Nanobody design against a Eurotiales cyanovirin-N domain-containing protein

Target sequence: MSFHTSCQDIHIVHEDGSTMLCCVARDRHGEFHHRKIRLDQHIGNTDGWFIWGGENFTDSASDVRLEMTEHGPKLVANLRTRDGGSRGLQGIMLSDKIANEDGRLRFLGA

Starting nanobody (VHH) sequence: QVQLVESGGGLVQAEGSLRLSCLVSGDTFRYALLGWYRQAPGKQREFVARIFGSGTTHYADSVRGRFTISKDNSKKTLYLQMGSLQPEDTAVYYCRLTYFDTYWGQGTQVTVSS

Here is the predicted structure of the unmutated complex.
Amino acid sequence: MSFHTSCQDIHIVHEDGSTMLCCVARDRHGEFHHRKIRLDQHIGNTDGWFIWGGENFTDSASDVRLEMTEHGPKLVANLRTRDGGSRGLQGIMLSDKIANEDGRLRFLGA
Amino acid sequence: QVQLVESGGGLVQAEGSLRLSCLVSGDTFRYALLGWYRQAPGKQREFVARIFGSGTTHYADSVRGRFTISKDNSKKTLYLQMGSLQPEDTAVYYCRLTYFDTYWGQGTQVTVSS
């Protein structure tokens, strides 16, 4: 199940040098749980592009935020390139690899 | 450290109104799941109302239409406006905050007389 249709209060916070995706997730019994997942464990920066399966994108990012789209939350940021430049704001759709499984956020694999 | 302090309880006649307040300390208020619960003597604590970070509200059927939950993020205060009170609403009312961990206030007594 796509997490953006079954979670409320989707937001990000900066924690311990990382970007955390937070929400209130409903489980199969209708109970609400605060959940978070450390995006830096699953998302990296390769030469100014977001990639799934990388790590630590936050270390080289600025202007990190969520954009809510009709297809779910999009993580956006400026990402430093190998040459120290920028490609402008880049985005990655979080619902592509993050799901709500019975009230818990899961990374689905790269 | 999160602390919750309720106020506004008291003795009120049936069909009367009260407004409960819950002042919250700490940084988690904006995105917290906030709620009111109540416990009458000899009964289990029961859900009354909740409000999500977005402002979406849920109510127990027994209070829908009579009670209104709201919040003020700048004052870090949760409210419960209680109208058309009945003796069955007599209980200790607790505010609850959940943001990964769950915290409870000490409660405020509401007594509704005939």

The site on the target comprises strand residues H11, V24 and G30 through K36, together with loop residues Q8 and D9. Residues are numbered sequentially along each chain, without an antibody numbering scheme. All structures and changes in binding described here are computed predictions, not laboratory measurements.

In the starting model, the binder's CDR1 rests Y31 against target H11. CDR2 covers target F32 with R50, F52 and H58, and hydrogen-bonds to target D9 through backbone contacts at G53 and S54. CDR3 gathers T98, Y99 and F100 around target H34. Each step is made on, and compared with, the best design so far, called the parent sequence.

Step 1. Y31R, in CDR1, ranks better and is carried forward. The tyrosine lies against target H11, whereas the arginine only grazes target H34. Elsewhere, binder S54 gains a hydrogen bond to target D9 and binder R96 forms a salt bridge with target E31, while binder T98 loses its packing against H34. Since the arginine does little directly, the benefit may come from a small adjustment of the interface that brings polar partners together.

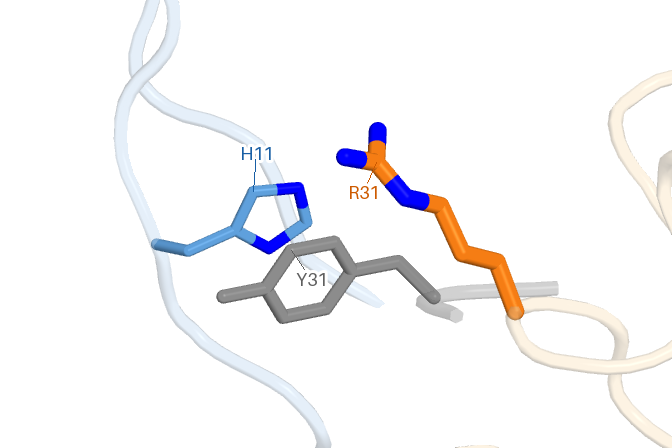
Y31R near target H11, with the old side chain in gray, the new one in orange and the target's residues in blue. Only one of the repeated predictions is pictured each time, with dashes for its possible hydrogen bonds; the text follows the consensus of the predictions, so the two can differ.

Step 2. With G53H, in CDR2, the modelled interface deteriorates. The glycine's backbone hydrogen bond to target D9 gives way to simple contact between the histidine and D9, and neighbouring binder S54 loses a hydrogen bond to the same aspartate. A new salt bridge from binder R50 to target E31 does not compensate. A mostly neutral ring is probably a poor exchange for hydrogen bonds to a carboxylate.

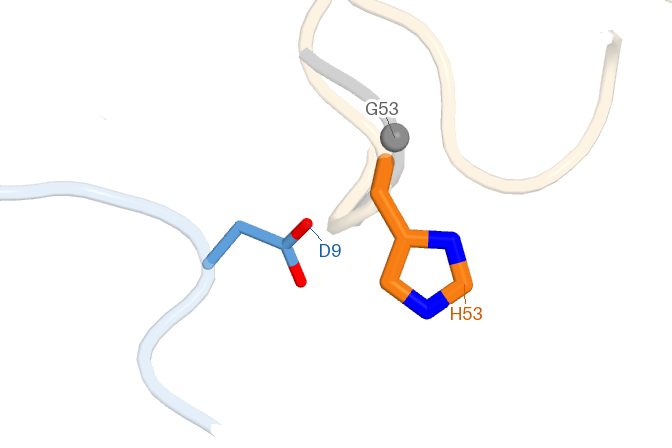
G53H beside target D9.

Step 3. Y99L, in CDR3, ranks far worse. The tyrosine sits against target H34, and with leucine the binder can no longer be placed reliably on the target. A flat aromatic ring seems to suit the histidine in a way that a branched aliphatic side chain does not, although the variant's own contacts cannot be read.

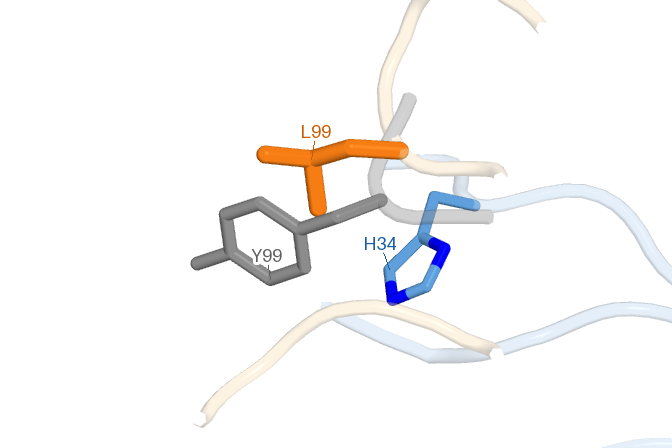
Y99L beside target H34.

Step 4. R96N, at the base of CDR3, also ranks worse than the parent sequence. The arginine forms a salt bridge with target E31, but the shorter, uncharged asparagine makes no lasting contact with the target. Pairing with this glutamate appears to take both reach and positive charge.

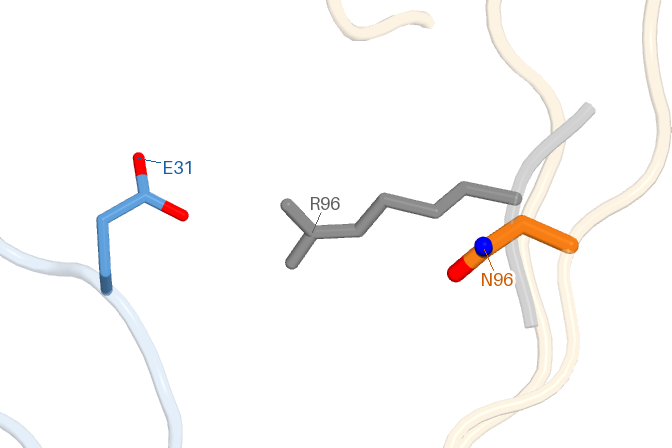
R96N and target E31.

Step 5. The modelled interface improves with T98E, in CDR3, and the substitution joins Y31R in the parent sequence. Where threonine only brushes target H34, glutamate lies along H33 and H34 and hydrogen-bonds to the H34 backbone. Target E31 also gains partners: binder framework residue Y37 touches it and hydrogen-bonds to it, and binder R50 forms a salt bridge with it. The longer polar side chain plausibly seats CDR3 more closely against this strand.

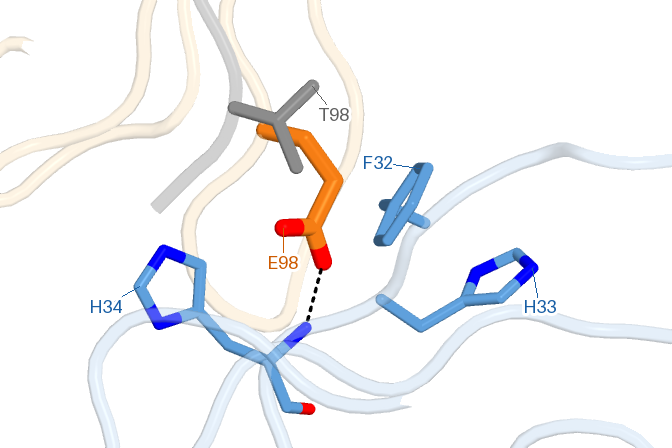
T98E alongside target F32, H33 and H34.

Step 6. F52H, in CDR2, causes a large deterioration in the modelled interface. The phenylalanine nestles among target Q8, V24 and F32, while the histidine variant has no dependable docked position. Valine and phenylalanine make this patch largely nonpolar, so a smaller, more polar ring probably covers it poorly.

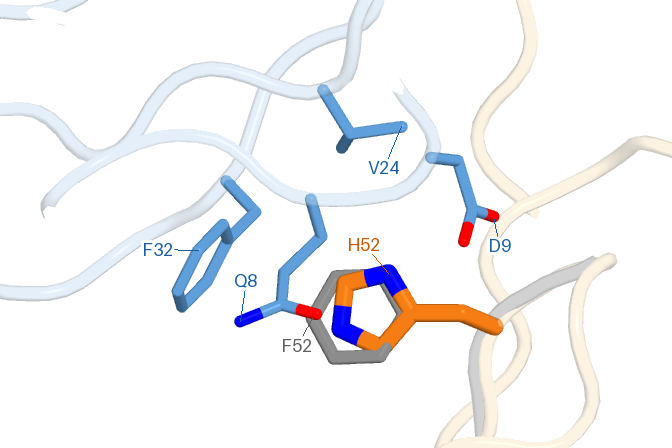
F52H laid onto the earlier design's pose, with target Q8, D9, V24 and F32.

Step 7. F100V, in CDR3, ranks far below the parent sequence. The phenylalanine spreads across target H34, R35 and K36, and with valine the binder's placement becomes uncertain. Valine is still hydrophobic, which suggests that this stretch of strand also calls for the length or flat face of the ring.

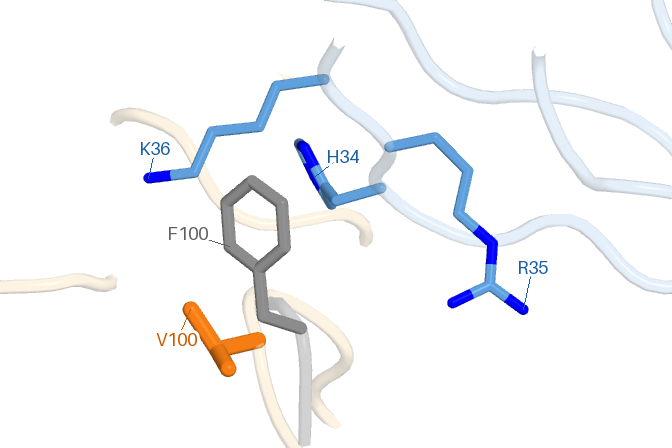
F100V laid onto the earlier design's pose, with target H34, R35 and K36.

Step 8. Together, L33K in CDR1, F52R in CDR2 and F100E in CDR3 rank far worse. In the parent sequence, binder L33 touches target F32, binder F52 covers Q8, V24 and F32, and binder F100 lies along H34 to K36. With all three charged, no credible complex emerges. Burying charges in place of nonpolar side chains is likely to be costly, but the loss cannot be divided among the substitutions.

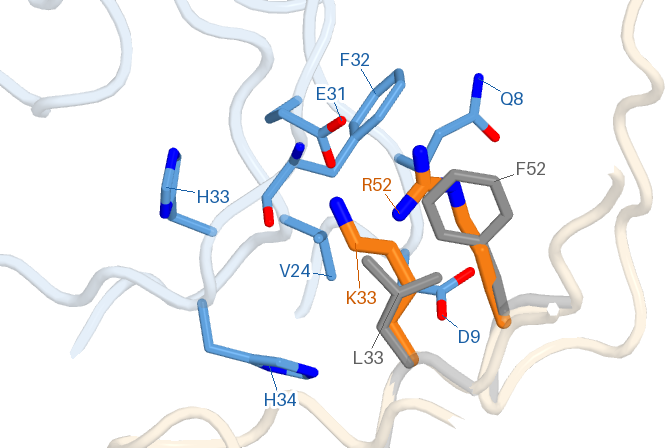
F52R and L33K laid onto the earlier design's pose, with target Q8, D9, V24 and E31 through H34.

Step 9. Combining R31Y in CDR1 with T56R and H58N in CDR2 makes the modelled interface deteriorate sharply. Beforehand, binder R31 has a backbone hydrogen bond to target H34, binder T56 skims target Q8 and binder H58 leans on target F32. Afterwards the docking is too uncertain to interpret. The set undoes step 1 and removes a ring from beside F32, but this step alone cannot show which change matters.

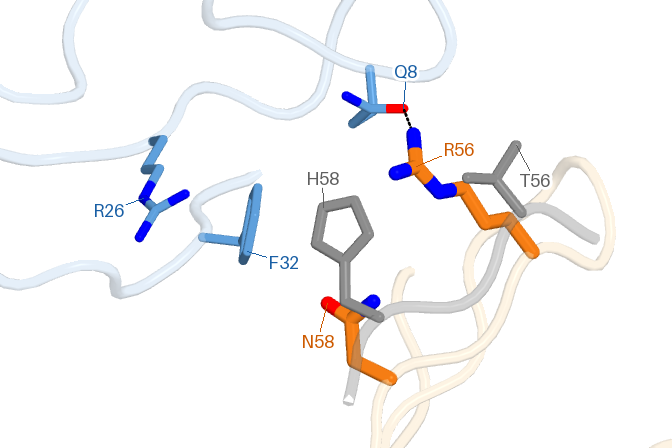
H58N and T56R near target Q8, R26 and F32.

Step 10. T56R on its own ranks far worse too. The threonine has only a marginal contact with target Q8, yet arginine leaves the binder without a settled position. So light a contact does not explain the size of the loss; added bulk or charge may disturb CDR2. This substitution could account for step 9, so the effect of H58N remains unknown.

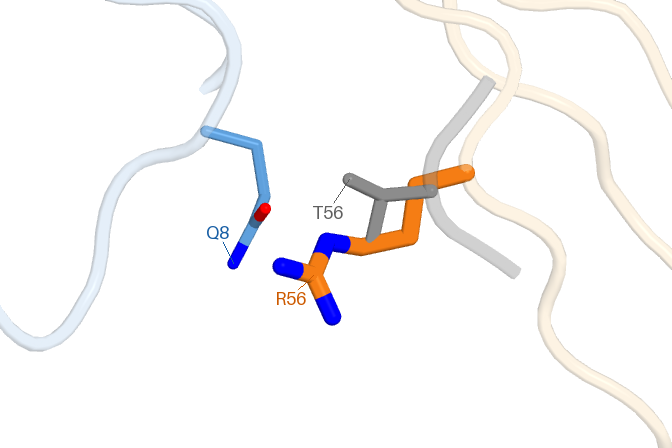
T56R near target Q8.

Step 11. L33A, in CDR1, leads to a much worse ranking. The leucine rests against target F32, and the alanine variant cannot be docked with confidence. A lone methyl group probably leaves too much empty space beside the target's ring.

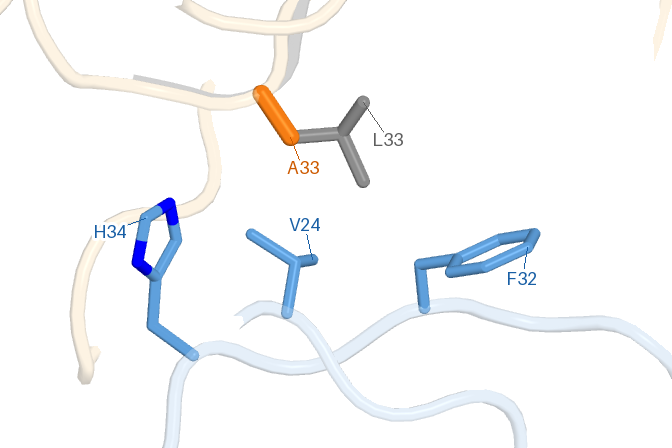
L33A facing target V24, F32 and H34.

Step 12. With L33T in CDR1 and G53R and S54T in CDR2, the modelled interface improves, and all three enter the parent sequence. Binder position 33 trades leucine's contact with target F32 for light threonine contacts with V24 and H34. Binder R53 forms a salt bridge with target D9 in place of the glycine's backbone hydrogen bond, and binder T54 rests against D9 where serine had hydrogen-bonded to it. The charge pair is a plausible source of the gain, though this step does not separate the three. It does show that position 33 can do without leucine in this setting.

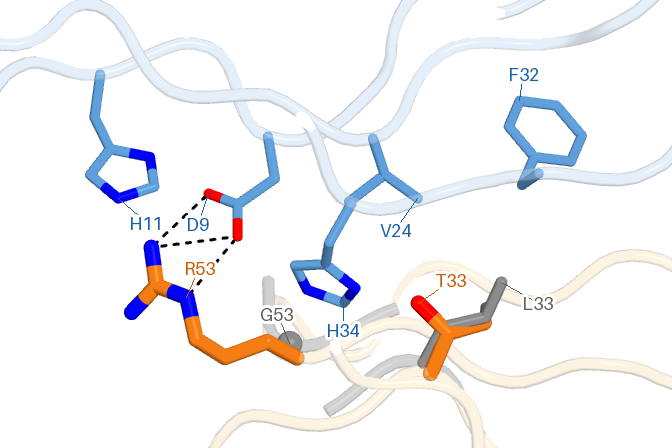
L33T and G53R with target D9, H11, V24, F32 and H34.

Step 13. The reversion R53G ranks worse. The salt bridge to target D9 disappears, and glycine now has no consistent contact with the target. Because binder T33 and T54 are unchanged, this isolates a contribution from the arginine. Taken with the histidine in step 2, it suggests that D9 favors a long, positively charged partner over mere bulk.

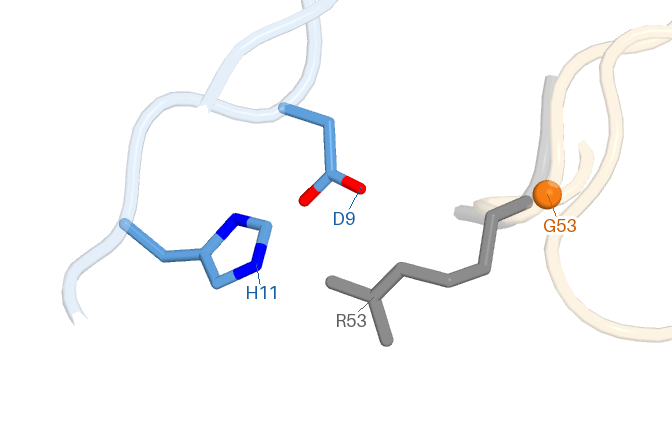
R53G near target D9 and H11.

Step 14. Under F100L, in CDR3, the modelled interface deteriorates. The binder adopts a different pose, with leucine against target R106 instead of phenylalanine along H34, R35 and K36. As with valine, an aliphatic side chain seems unable to maintain the original arrangement.

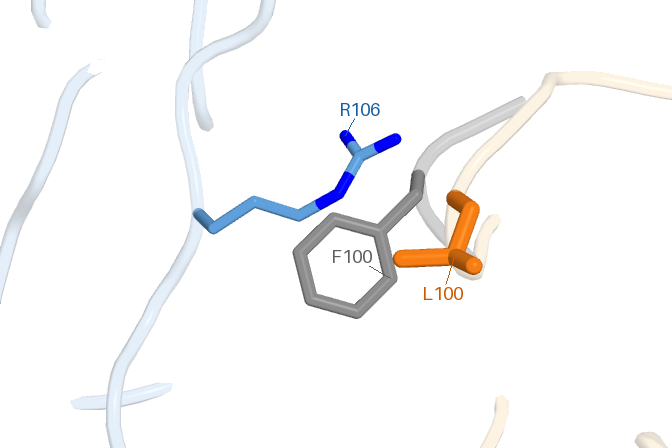
F100L with target R106, the old binder laid onto the new pose.

Step 15. F52Y, in CDR2, ranks about level with the parent sequence and is not adopted. The pose changes, however: the tyrosine meets target R38, D40, Q41, E55 and N56 rather than Q8, V24 and F32. Its hydroxyl may be more at home on that polar surface. The similar ranking therefore does not show that tyrosine fits the original patch.

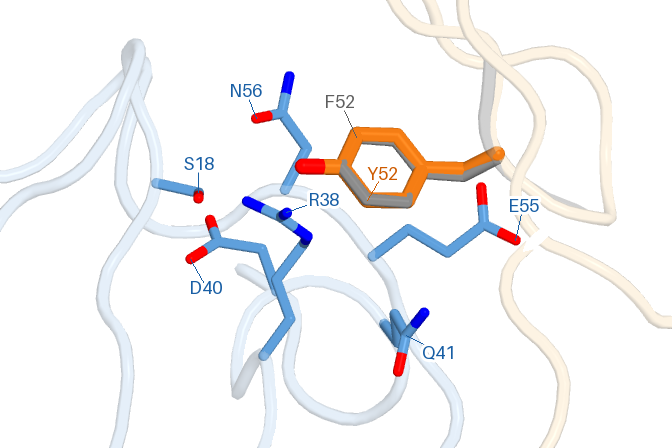
F52Y with target S18, R38, D40, Q41, E55 and N56, the old binder laid onto the new pose.

Step 16. T54I, in CDR2, gives a worse ranking. Threonine sits against target D9, while isoleucine makes only glancing contact with it. Both side chains are beta-branched, so the larger size and missing hydroxyl probably make isoleucine a poorer neighbour for the carboxylate.

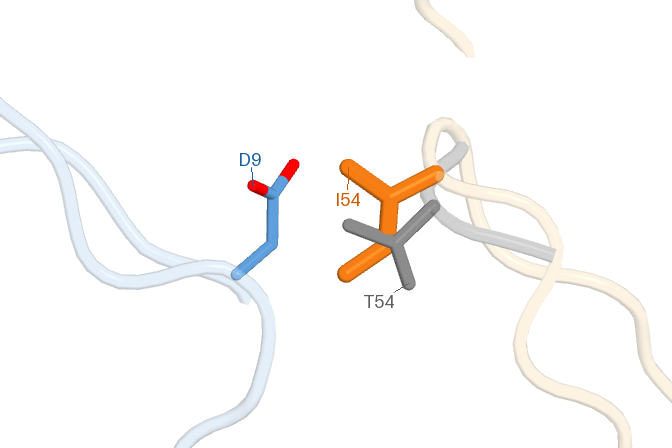
T54I beside target D9.

Step 17. The modelled interface deteriorates severely when R53P in CDR2 is combined with E98Y and Y99K in CDR3. The substitutions remove binder R53's salt bridge to target D9, the glutamate that lies along target H33 and H34 and hydrogen-bonds to H34, and the tyrosine ring beside H34. No reliable binding arrangement remains. Proline may also strain CDR2, but no single substitution can be held responsible.

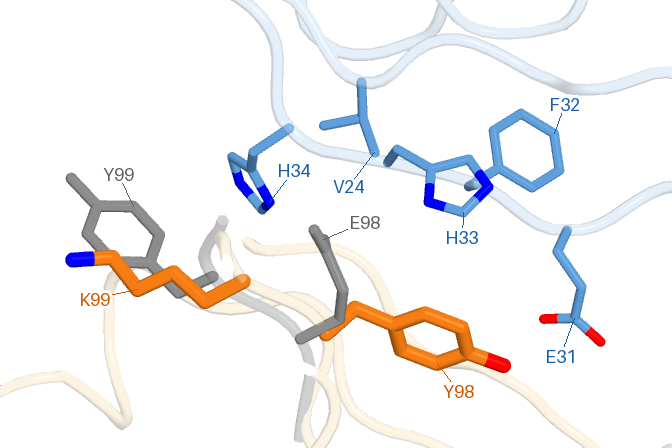
E98Y and Y99K laid onto the earlier design's pose, with target V24 and E31 through H34.

Step 18. F100N, in CDR3, ranks far worse. The binder again shifts pose, and the asparagine touches target R106 and hydrogen-bonds to the backbone of target F107, leaving H34 to K36 behind. Valine, leucine and asparagine all fall short here, consistent with a need for a broad aromatic side chain.

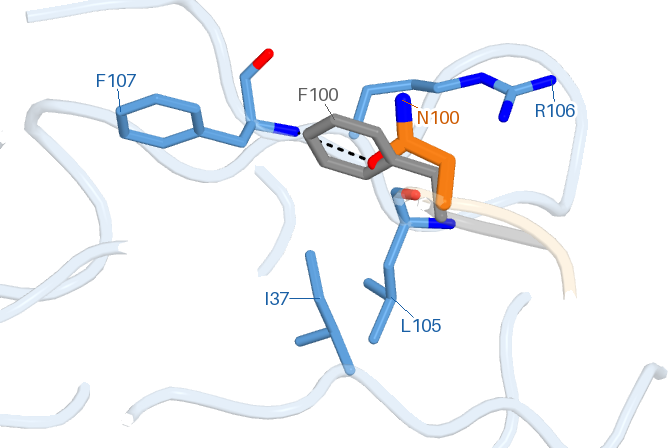
F100N with target I37, L105, R106 and F107, the old binder laid onto the new pose.

Step 19. F52Y and R53Y in CDR2, with Y99F in CDR3, rank well below the parent sequence, a large drop. The variant has no trustworthy placement, so the contacts of binder F52 with target Q8, V24 and F32, of R53 with D9, and of Y99 with H34 have no clear replacements. F52Y alone moves the binder and R53Y removes a useful charge, so the result says little about Y99F itself.

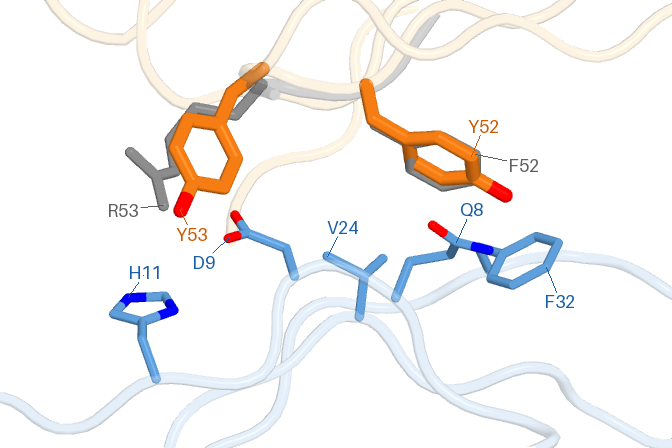
F52Y and R53Y laid onto the earlier design's pose, with target Q8, D9, H11, V24 and F32.

The best design is the one from step 12, carrying Y31R, L33T, G53R, S54T and T98E. It ranks far better than the starting nanobody, and its interface is predicted with moderate confidence.

Final sequence: QVQLVESGGGLVQAEGSLRLSCLVSGDTFRRATLGWYRQAPGKQREFVARIFRTGTTHYADSVRGRFTISKDNSKKTLYLQMGSLQPEDTAVYYCRLEYFDTYWGQGTQVTVSS

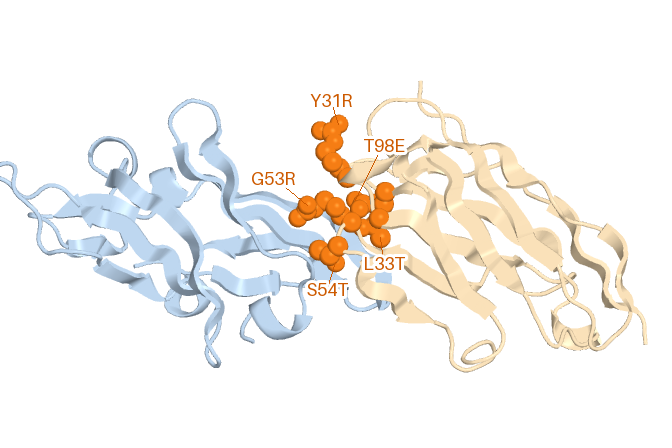
The whole final complex, with the target in pale blue, the binder in pale orange and the side chains that differ from the start as orange spheres.

Against this target, the predictions favor aromatic side chains over the strands: binder F52 on target Q8, V24 and F32, binder Y99 on H34, and binder F100 along H34 to K36. They favor arginines facing the acidic residues, with binder R53 paired to target D9 and binder R96 to E31. Glutamate at binder position 98 supplies hydrogen bonds to target H34, arginine is preferred to tyrosine at 31, and threonine suits 54 better than isoleucine. Binder Y37 and R50 also engage E31, and R50 and H58 touch F32, though none of these is tested alone.

The predictions argue against smaller or non-aromatic replacements for the rings at binder positions 52, 99 and 100, and against giving up the positive charge at 53 or 96. They also disfavor arginine at 56 and alanine at 33, where leucine or, alongside R53 and T54, threonine is accommodated. Even an added hydroxyl at 52 can move the modelled binder to another surface, so a similar ranking is worth checking against the pose.